# Side-chain swaps in a nanobody against a *Pseudomonas* isomerase

The nanobody covers two helices and the adjoining loops of 5-carboxymethyl-2-hydroxymuconate Delta-isomerase from *Pseudomonas aeruginosa*. This surface mixes acidic side chains with small residues such as alanine and glycine.

Target sequence: MPHLVIEATANLRLETSPGELLEQANAALFASGQFGEADIKSRFVTLEAYRQGTAAVERAYLHACLSILDGRDAATRQALGESLCEVLAGAVAGGGEEGVQVSGGEEGVQV

Starting nanobody: DVQLQASGGGSVQAGGSLRLSCVASQNGGPIRRRGWYRQVPGSQRERVALIFLPLIYYAGSVEGRFTISRDNAKNSIYLQMNNLKPEDSAVYYCRAVRRRSYWGQGTQVTVSS

Structure prediction before any mutation:
């Protein structure tokens, strides 16, 4: 059930290929002990049209949204989000971190 | 809140070896994502090796010649550089990633032909 979507603005410079990033993200999710290895599904999306805020400055962002079934406590959900943010932060190219926002979170889905 | 100290650079002839070290000082447990990067003047910093066990990545230009390793007891990572080539000459930086990136100061590697 866990579904991960990583979205990146097209102007973002990544040192990690999308394939490497997804591999690292799945490894972090599996290491959490929350999911079966084969159940973790992830994809990467390049955003060709994007906007952050209202200011006339160049910005870029990278966002992870994890969709999981309900039933985990708040501490577990926060730890999942923090692990994903660490993976995303590592993917931003060295020297290209200026004006880049990295975010990630967990979203509960009840079936 | 993470300080990194890189060392082990120097001058060597082509075909030679060097070993870089990077010790981290921080509060809390070991940092799981660590890496080595290099930069020549006028170019962007490039990733040489990344360790996030069980995952290890190398730049194609160094694969088979360089080895990244870690020692959690010493809070350190290493880069063993074998069969060095003049194109490996650069300033080498270590990186640790938690909620943000932390960088060590550079250590110069110079490989003469």
């Amino acid at each position: 059930m866990p579904h991960l979507v990583i979205e990146a603005t097209a102007n973002l410079r990544l040192e990690t290929s999308p394939g490497e990033l997804l591999e690292q993200a799945n490894a972090a999710l599996f290491a959490s002990g929350q999911f079966g290895e084969a159940d973790i599904k992830s994809r990467f999306v390049t955003l060709e049209a994007y906007r952050q805020g209202t200011a006339a400055v160049e910005r870029a962002y990278l966002h992870a949204c994890l969709s999981i079934l309900d039933g985990r406590d708040a501490a577990t959900r926060q730890a999942l989000g923090e692990s994903l943010c660490e993976v995303l932060a590592g993917a931003v190219a060295g020297g290209g971190e200026e004006g880049v926002q990295v975010s990630g979170g967990e979203e509960g889905v009840q079936v | 809140d993470v300080q990194l100290q890189a060392s082990g650079g120097g001058s060597v002839q082509a075909g030679g070896s060097l070993r870089l070290s990077c010790v981290a000082s921080q509060n809390g447990g070991p940092i799981r994502r660590r890496g080595w990067y290099r930069q020549v003047p006028g170019s962007q910093r490039e990733r040489v090796a990344l360790i996030f066990l069980p995952l290890i990545y190398y730049a194609g230009s160094v694969e088979g010649r360089f080895t990244i390793s870690r020692d959690n007891a010493k809070n350190s990572i290493y880069l063993q550089m074998n069969n060095l080539k003049p194109e490996d000459s650069a300033v080498y930086y270590c990186r640790a990633v938690r909620r943000r990136s932390y960088w060590g100061q550079g250590t110069q590697v110079t490989v003469s032909s």

Numbering is sequential along each chain and follows no antibody scheme. All structures and outcomes come from computational prediction, and none has been measured. Each trial modifies the best design so far, called the reference, and is compared with it.

## Tyr57→Arg/Arg95→Ile/Ser101→Tyr

If Tyr57→Arg/Arg95→Ile/Ser101→Tyr is tested, it is predicted to fall far behind the reference. In the starting binder, Tyr57 lies against target Glu20, Glu23 and Gln24, and Ser101 hydrogen-bonds to target Glu97. Arg95, in CDR3, forms salt bridges with target Glu15 and Glu97 and hydrogen-bonds to the backbone of Ala89, Gly90 and Val92. The variant has no reliable placement, and the swaps' effects cannot be separated.

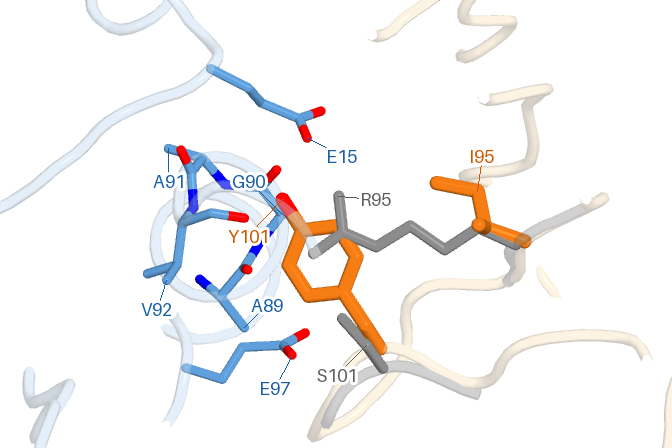
Ser101→Tyr and Arg95→Ile, overlaid on the earlier pose near target Glu15, Gly90 and Glu97, with old side chains gray, new ones orange and target residues blue. The close-ups each come from a single predicted structure, whose polar contacts are dashed; some don't hold up in repeat predictions, and the text doesn't count them.

## Arg95→Leu

Arg95→Leu greatly diminishes predicted binding. This swap alone leaves the binder's position uncertain. Leucine offers neither a positive charge for the target's glutamates nor side-chain donors for its backbone carbonyls, which suggests that Arg95 anchors the complex.

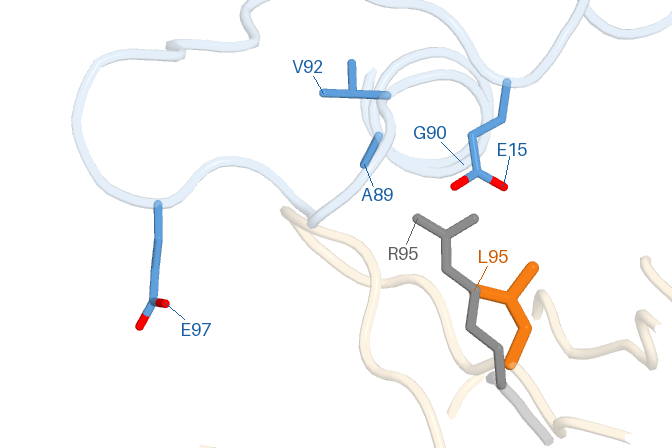
Arg95→Leu beside target Glu15, Ala89, Gly90, Val92 and Glu97.

## Tyr57→Lys/Arg95→Trp

With Tyr57→Lys/Arg95→Trp, predicted binding deteriorates. Again no dependable pose emerges. Tryptophan is large but uncharged and probably cannot replace arginine's polar network, though Lys57 may also contribute.

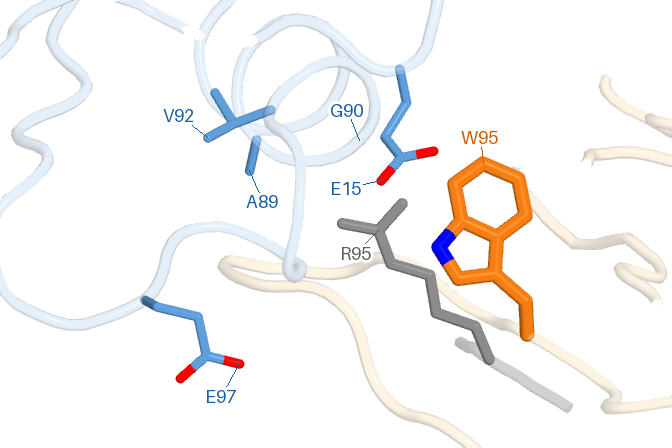
Arg95→Trp beside target Glu15, Gly90 and Glu97.

## Leu50→Gln/Arg99→Gln

Leu50→Gln/Arg99→Gln is expected to come out ahead of the reference. Binder position 50, in CDR2, trades a glancing contact with target Gln24 for one with Glu15. In CDR3, Arg99 only grazes target Glu86 and Ala89, whereas Gln99 rests on Glu82 and hydrogen-bonds to its backbone.

Binder Arg47 loses its salt bridge to target Glu20 but gains a bond to the Glu15 backbone. The new hydrogen bonds may help, though neither swap is isolated. Both are carried forward.

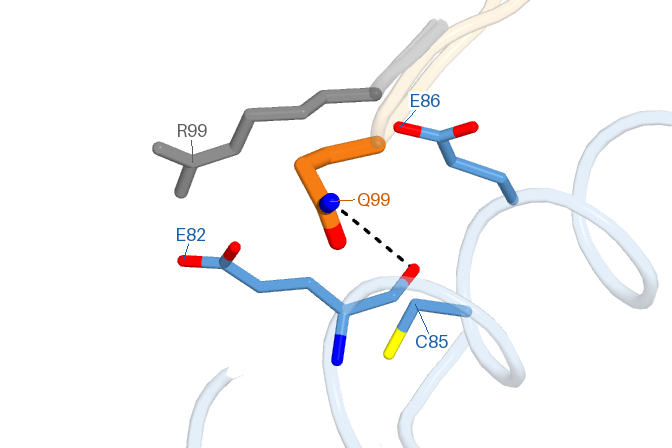
Arg99→Gln beside target Glu82, Cys85 and Glu86.

## Pro54→Glu

Pro54→Glu enhances modelled binding. Neither residue at this CDR2 position makes steady contact with the target, yet binder Arg32 gains hydrogen bonds and packing with target Ser83, while some framework contacts with Gly94 and Gly95 lapse. Removing proline's backbone constraint may let the loops settle differently. The swap joins the reference.

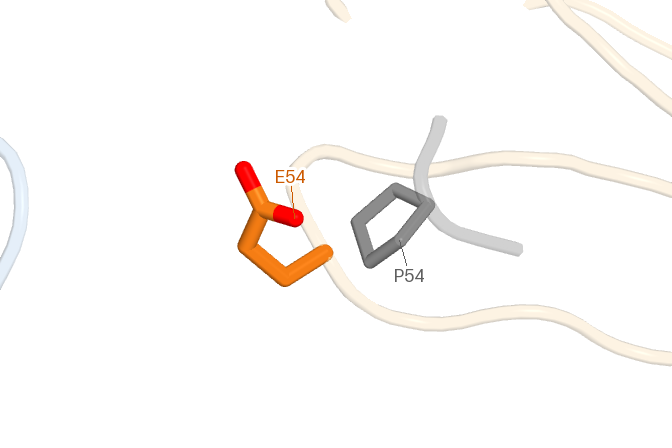
Pro54→Glu, with no target residue close enough to draw.

## Arg32→Gln/Phe52→Ile

For Arg32→Gln/Phe52→Ile, the prediction is weaker binding. Arg32, in CDR1, bonds to target Ser83 and forms a salt bridge with Glu86, whereas the shorter, neutral glutamine makes no lasting contact. Phe52, in CDR2, spans both helices at target Gln24, Ala28 and Val87, while isoleucine reaches only Gln24. Either loss could account for the decline.

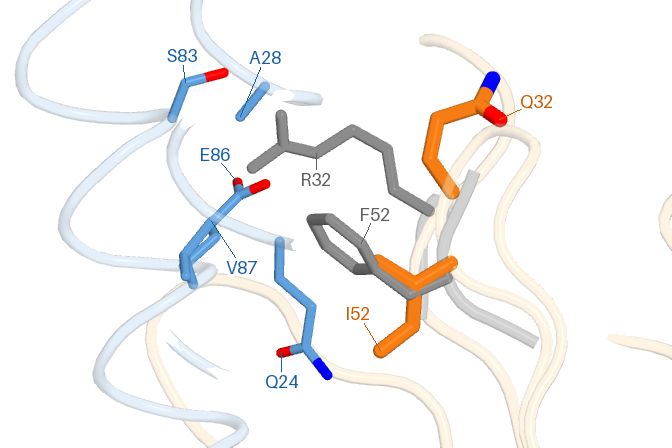
Arg32→Gln and Phe52→Ile near target Gln24, Ala28, Ser83, Glu86 and Val87.

## Arg33→Leu

Arg33→Leu should, by prediction, trail the reference. Arg33, in CDR1, hydrogen-bonds to target Gln24 and the Val87 backbone and lies over Gly90. Leucine keeps none of these contacts, and binder Arg32 loses its hold on Ser83. Position 33 appears to need reach and hydrogen-bonding ability.

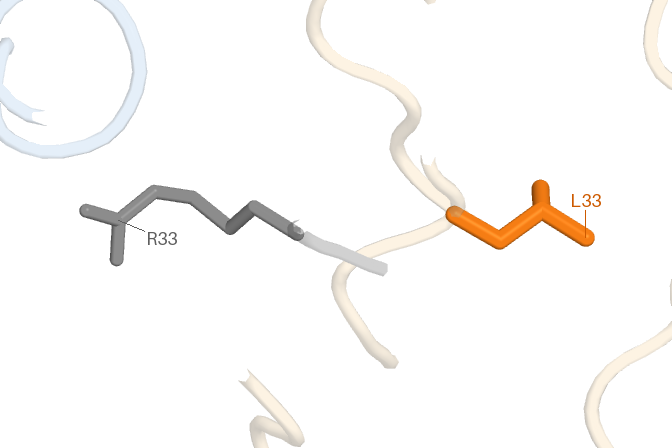
Arg33→Leu, with the old binder overlaid on the new pose and no target residue close enough to draw.

## Phe52→Glu/Leu55→Arg

Phe52→Glu/Leu55→Arg sharply diminishes computed binding. Phe52's packing and that of Leu55, on target Glu23 and Gln24, shrink to marginal contact with Gln24. Charged side chains probably suit this patch poorly, since it is covered through nonpolar packing despite the acidic residues nearby.

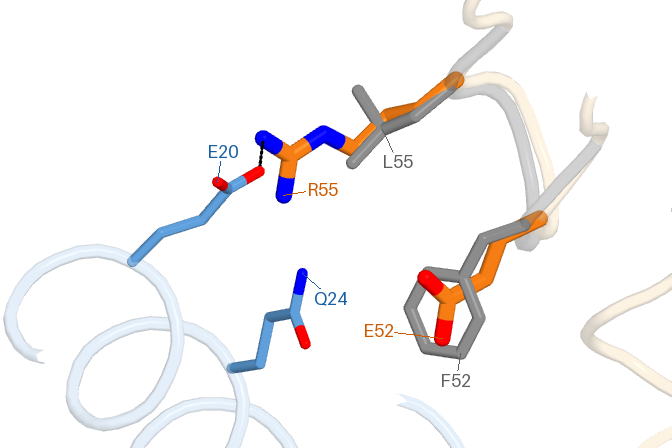
Leu55→Arg and Phe52→Glu near target Glu20 and Gln24, with the old binder overlaid on the new pose.

## Phe52→Met/Ser101→Tyr

With Phe52→Met/Ser101→Tyr, predicted binding deteriorates substantially. Methionine retains target Gln24 but loses Ala28 and Val87. Tyr101 exchanges serine's bond to target Glu97 for backbone bonds to Ala89 and Val92 and packing on Ala89, Gly90 and Gly95. Binder Arg32 also loses its Glu86 salt bridge, although Arg98 gains one. The added contacts evidently do not offset the losses, and the bulky tyrosine may itself shift the binder.

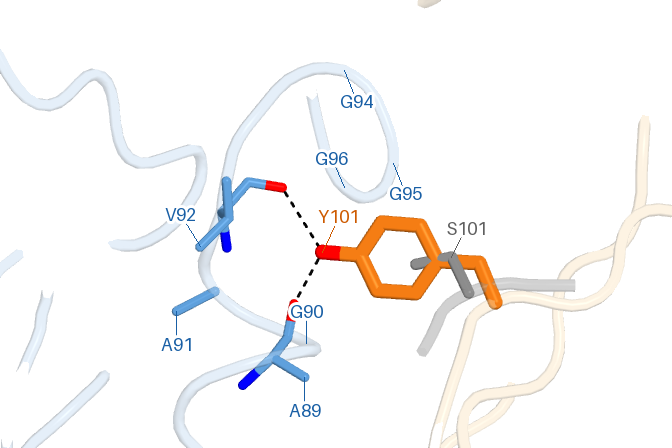
Ser101→Tyr beside target Ala89, Gly90, Val92 and Gly95.

## Gln50→Met/Leu53→Val/Leu55→Phe

Gln50→Met/Leu53→Val/Leu55→Phe is predicted to finish well behind the reference. None of the new CDR2 residues holds a contact, so Leu53's packing on target Ala27 and Ala28 and Leu55's on Glu23 and Gln24 both disappear. The new side chains are all hydrophobic, which suggests that shape matters here as well as nonpolar character.

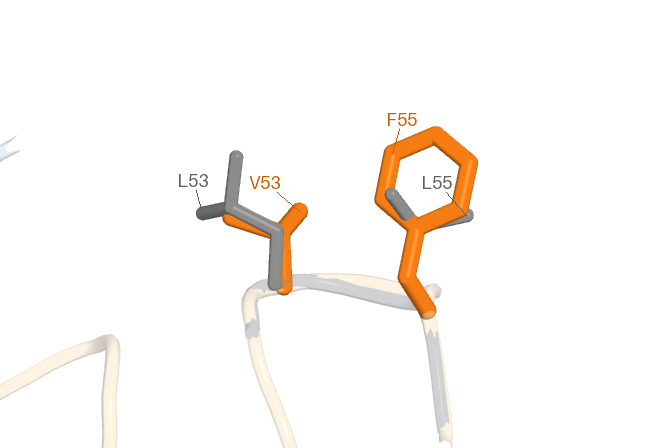
Leu55→Phe and Leu53→Val, with the old binder overlaid on the new pose and no target residue close enough to draw.

## Arg32→Phe/Leu53→Phe

Arg32→Phe/Leu53→Phe markedly reduces expected binding. Phe53 still packs on the helix, shifting from target Ala27 and Ala28 to Ala28 and Ala31. Phe32 only brushes target Glu86, forfeiting the salt bridge and the Ser83 bonds. That polar loss is a plausible cause, although it is not tested alone.

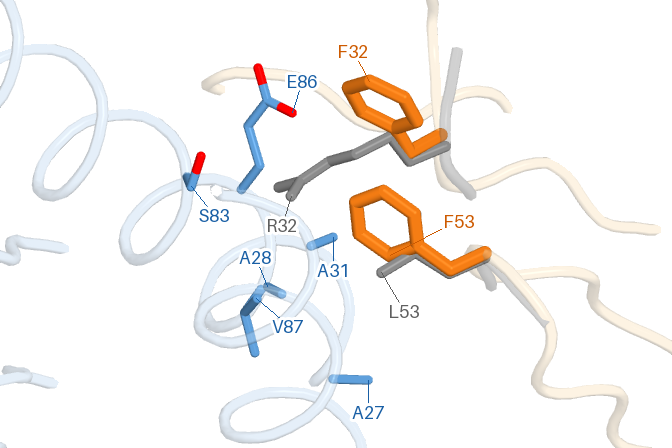
Leu53→Phe and Arg32→Phe near target Ala28, Ala31, Ser83 and Glu86.

## Leu53→Phe/Arg95→Ser/Ser101→Gly

For Leu53→Phe/Arg95→Ser/Ser101→Gly, modelled binding deteriorates. Phe53 again covers target Ala28 and Ala31, but Ser95 and Gly101 have no stable partners, so the links from these positions to target Glu15 and Glu97 vanish. Serine is polar but probably too short, and lacks the charge, to stand in for Arg95.

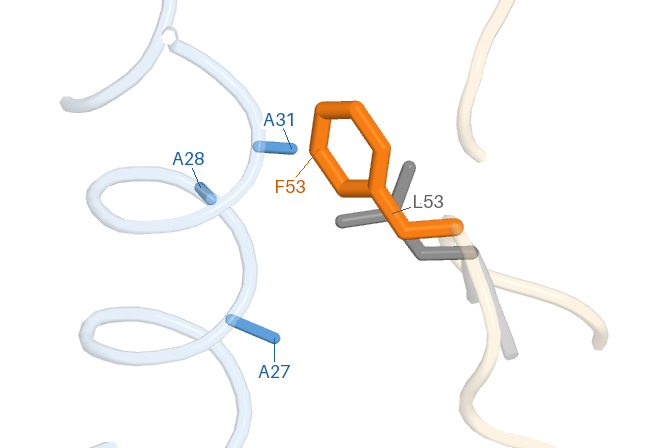
Leu53→Phe beside target Ala27, Ala28 and Ala31.

## Pro30→Ile/Arg98→Leu

Pro30→Ile/Arg98→Leu is expected to come out about level with the reference. Binder position 30 stays off the interface, and position 98 only skims target Glu86 and Ala89 with either side chain. An arginine near a glutamate seems to add little unless it engages it. The reference is unchanged.

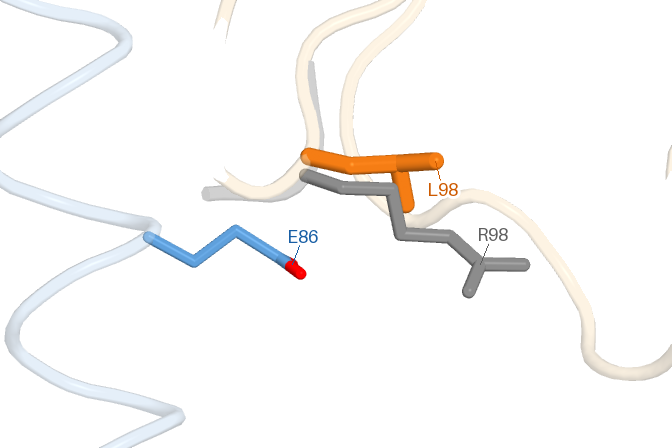
Arg98→Leu beside target Glu86.

## Tyr57→Phe/Ser101→Gly

Tyr57→Phe/Ser101→Gly roughly preserves predicted binding. In the reference, Tyr57 only grazes target Glu20, and phenylalanine does the same. Gly101 gives up the hydrogen bond to target Glu97, and binder Arg95 loses backbone bonds to Gly90 and Val92 while keeping its salt bridges. Both hydroxyls appear dispensable here, but neither swap is adopted.

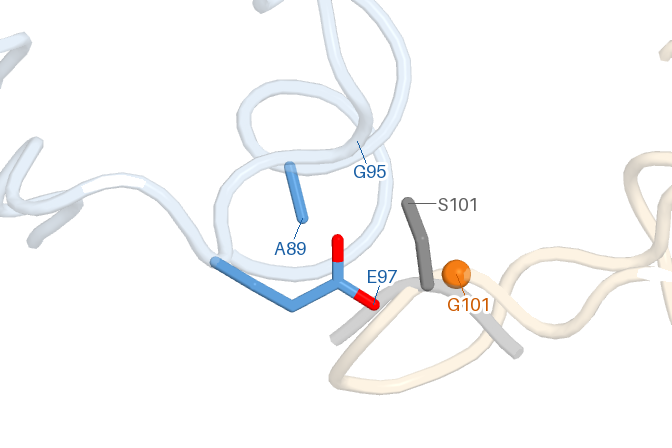
Ser101→Gly near target Ala89, Gly95 and Glu97.

## Arg33→Tyr/Leu53→Ile/Gln99→Asn

With Arg33→Tyr/Leu53→Ile/Gln99→Asn, predicted binding improves. Tyr33 keeps the hydrogen bond to target Gln24, bonds to the backbone of Gly90 in place of Val87, and packs on Gln24, Glu86 and Gly90. Its ring and hydroxyl plausibly supply the reach and polarity that leucine lacks. Ile53 moves onto target Ala28 and Ala31, Asn99 remains peripheral, and binder Phe52 gains packing on Glu86. No swap can take sole credit, and all three enter the reference.

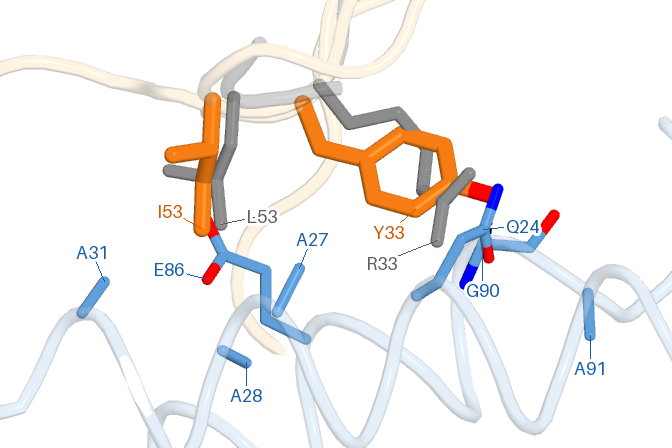
Arg33→Tyr and Leu53→Ile near target Gln24, Ala28, Ala31, Glu86 and Gly90.

## Tyr33→Ser/Arg100→Lys/Ser101→Asp

Tyr33→Ser/Arg100→Lys/Ser101→Asp is predicted to fall far short of the reference. Ser33 loses all of tyrosine's contacts, suggesting that a hydroxyl is not enough without the ring's reach. Lys100 drops a faint contact with target Ala89. Asp101 bonds to the target Gly95 backbone instead of Glu97, whose negative charge may repel it.

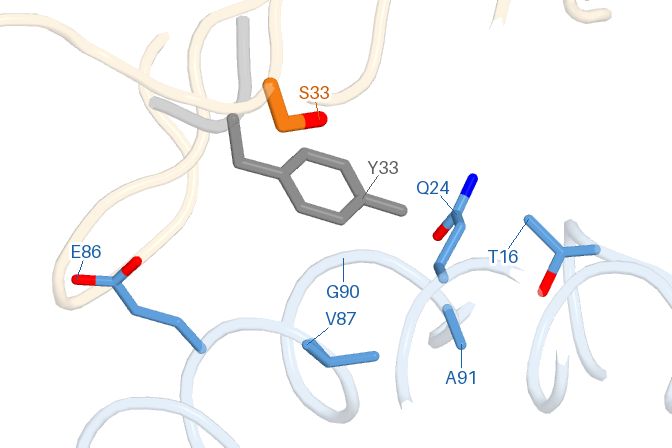
Tyr33→Ser near target Gln24, Glu86, Val87 and Gly90.

## The resulting design

The best design carries Arg33→Tyr/Leu50→Gln/Leu53→Ile/Pro54→Glu/Arg99→Asn. It is predicted to bind far better than the starting nanobody, and its interface is modelled with confidence.

Final sequence: DVQLQASGGGSVQAGGSLRLSCVASQNGGPIRYRGWYRQVPGSQRERVAQIFIELIYYAGSVEGRFTISRDNAKNSIYLQMNNLKPEDSAVYYCRAVRNRSYWGQGTQVTVSS

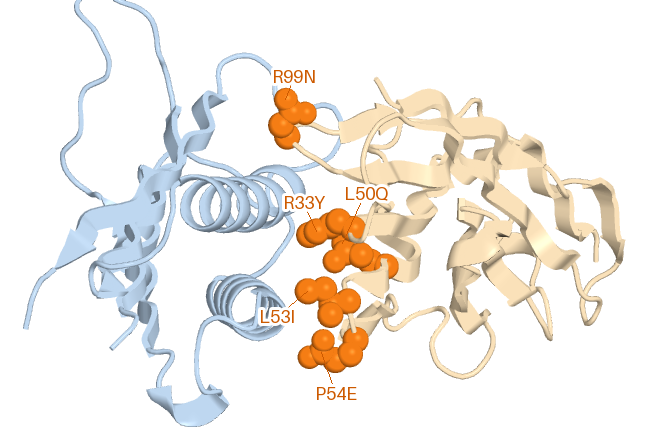
The final complex, with the target pale blue, the binder pale orange and side chains that differ from the start as orange spheres.

## What the target wants from a binder

The predictions favor arginine at binder position 95, pairing with target Glu15 and bonding to the backbone of Ala89, Gly90 and Val92. They also favor arginine at 32, facing target Ser83 and Glu86. Position 33 suits a long hydrogen-bonding side chain between target Gln24 and Gly90, with tyrosine in the best design.

In CDR2, the favored side chains are nonpolar: phenylalanine at 52 across both helices, isoleucine or leucine at 53 over the target's alanines, and leucine at 55. Glutamate is preferred to proline at 54, apparently indirectly. Binder Tyr37, Arg47, Val97 and Trp103 complete the modelled interface but are never varied.

The predictions argue against replacing Arg95 or putting leucine or serine at 33. With less certainty, because the swaps occur in combination, they also disfavor replacing Arg32 or Phe52, adding charge at 55, and exchanging a small residue at 101 for tyrosine or aspartate.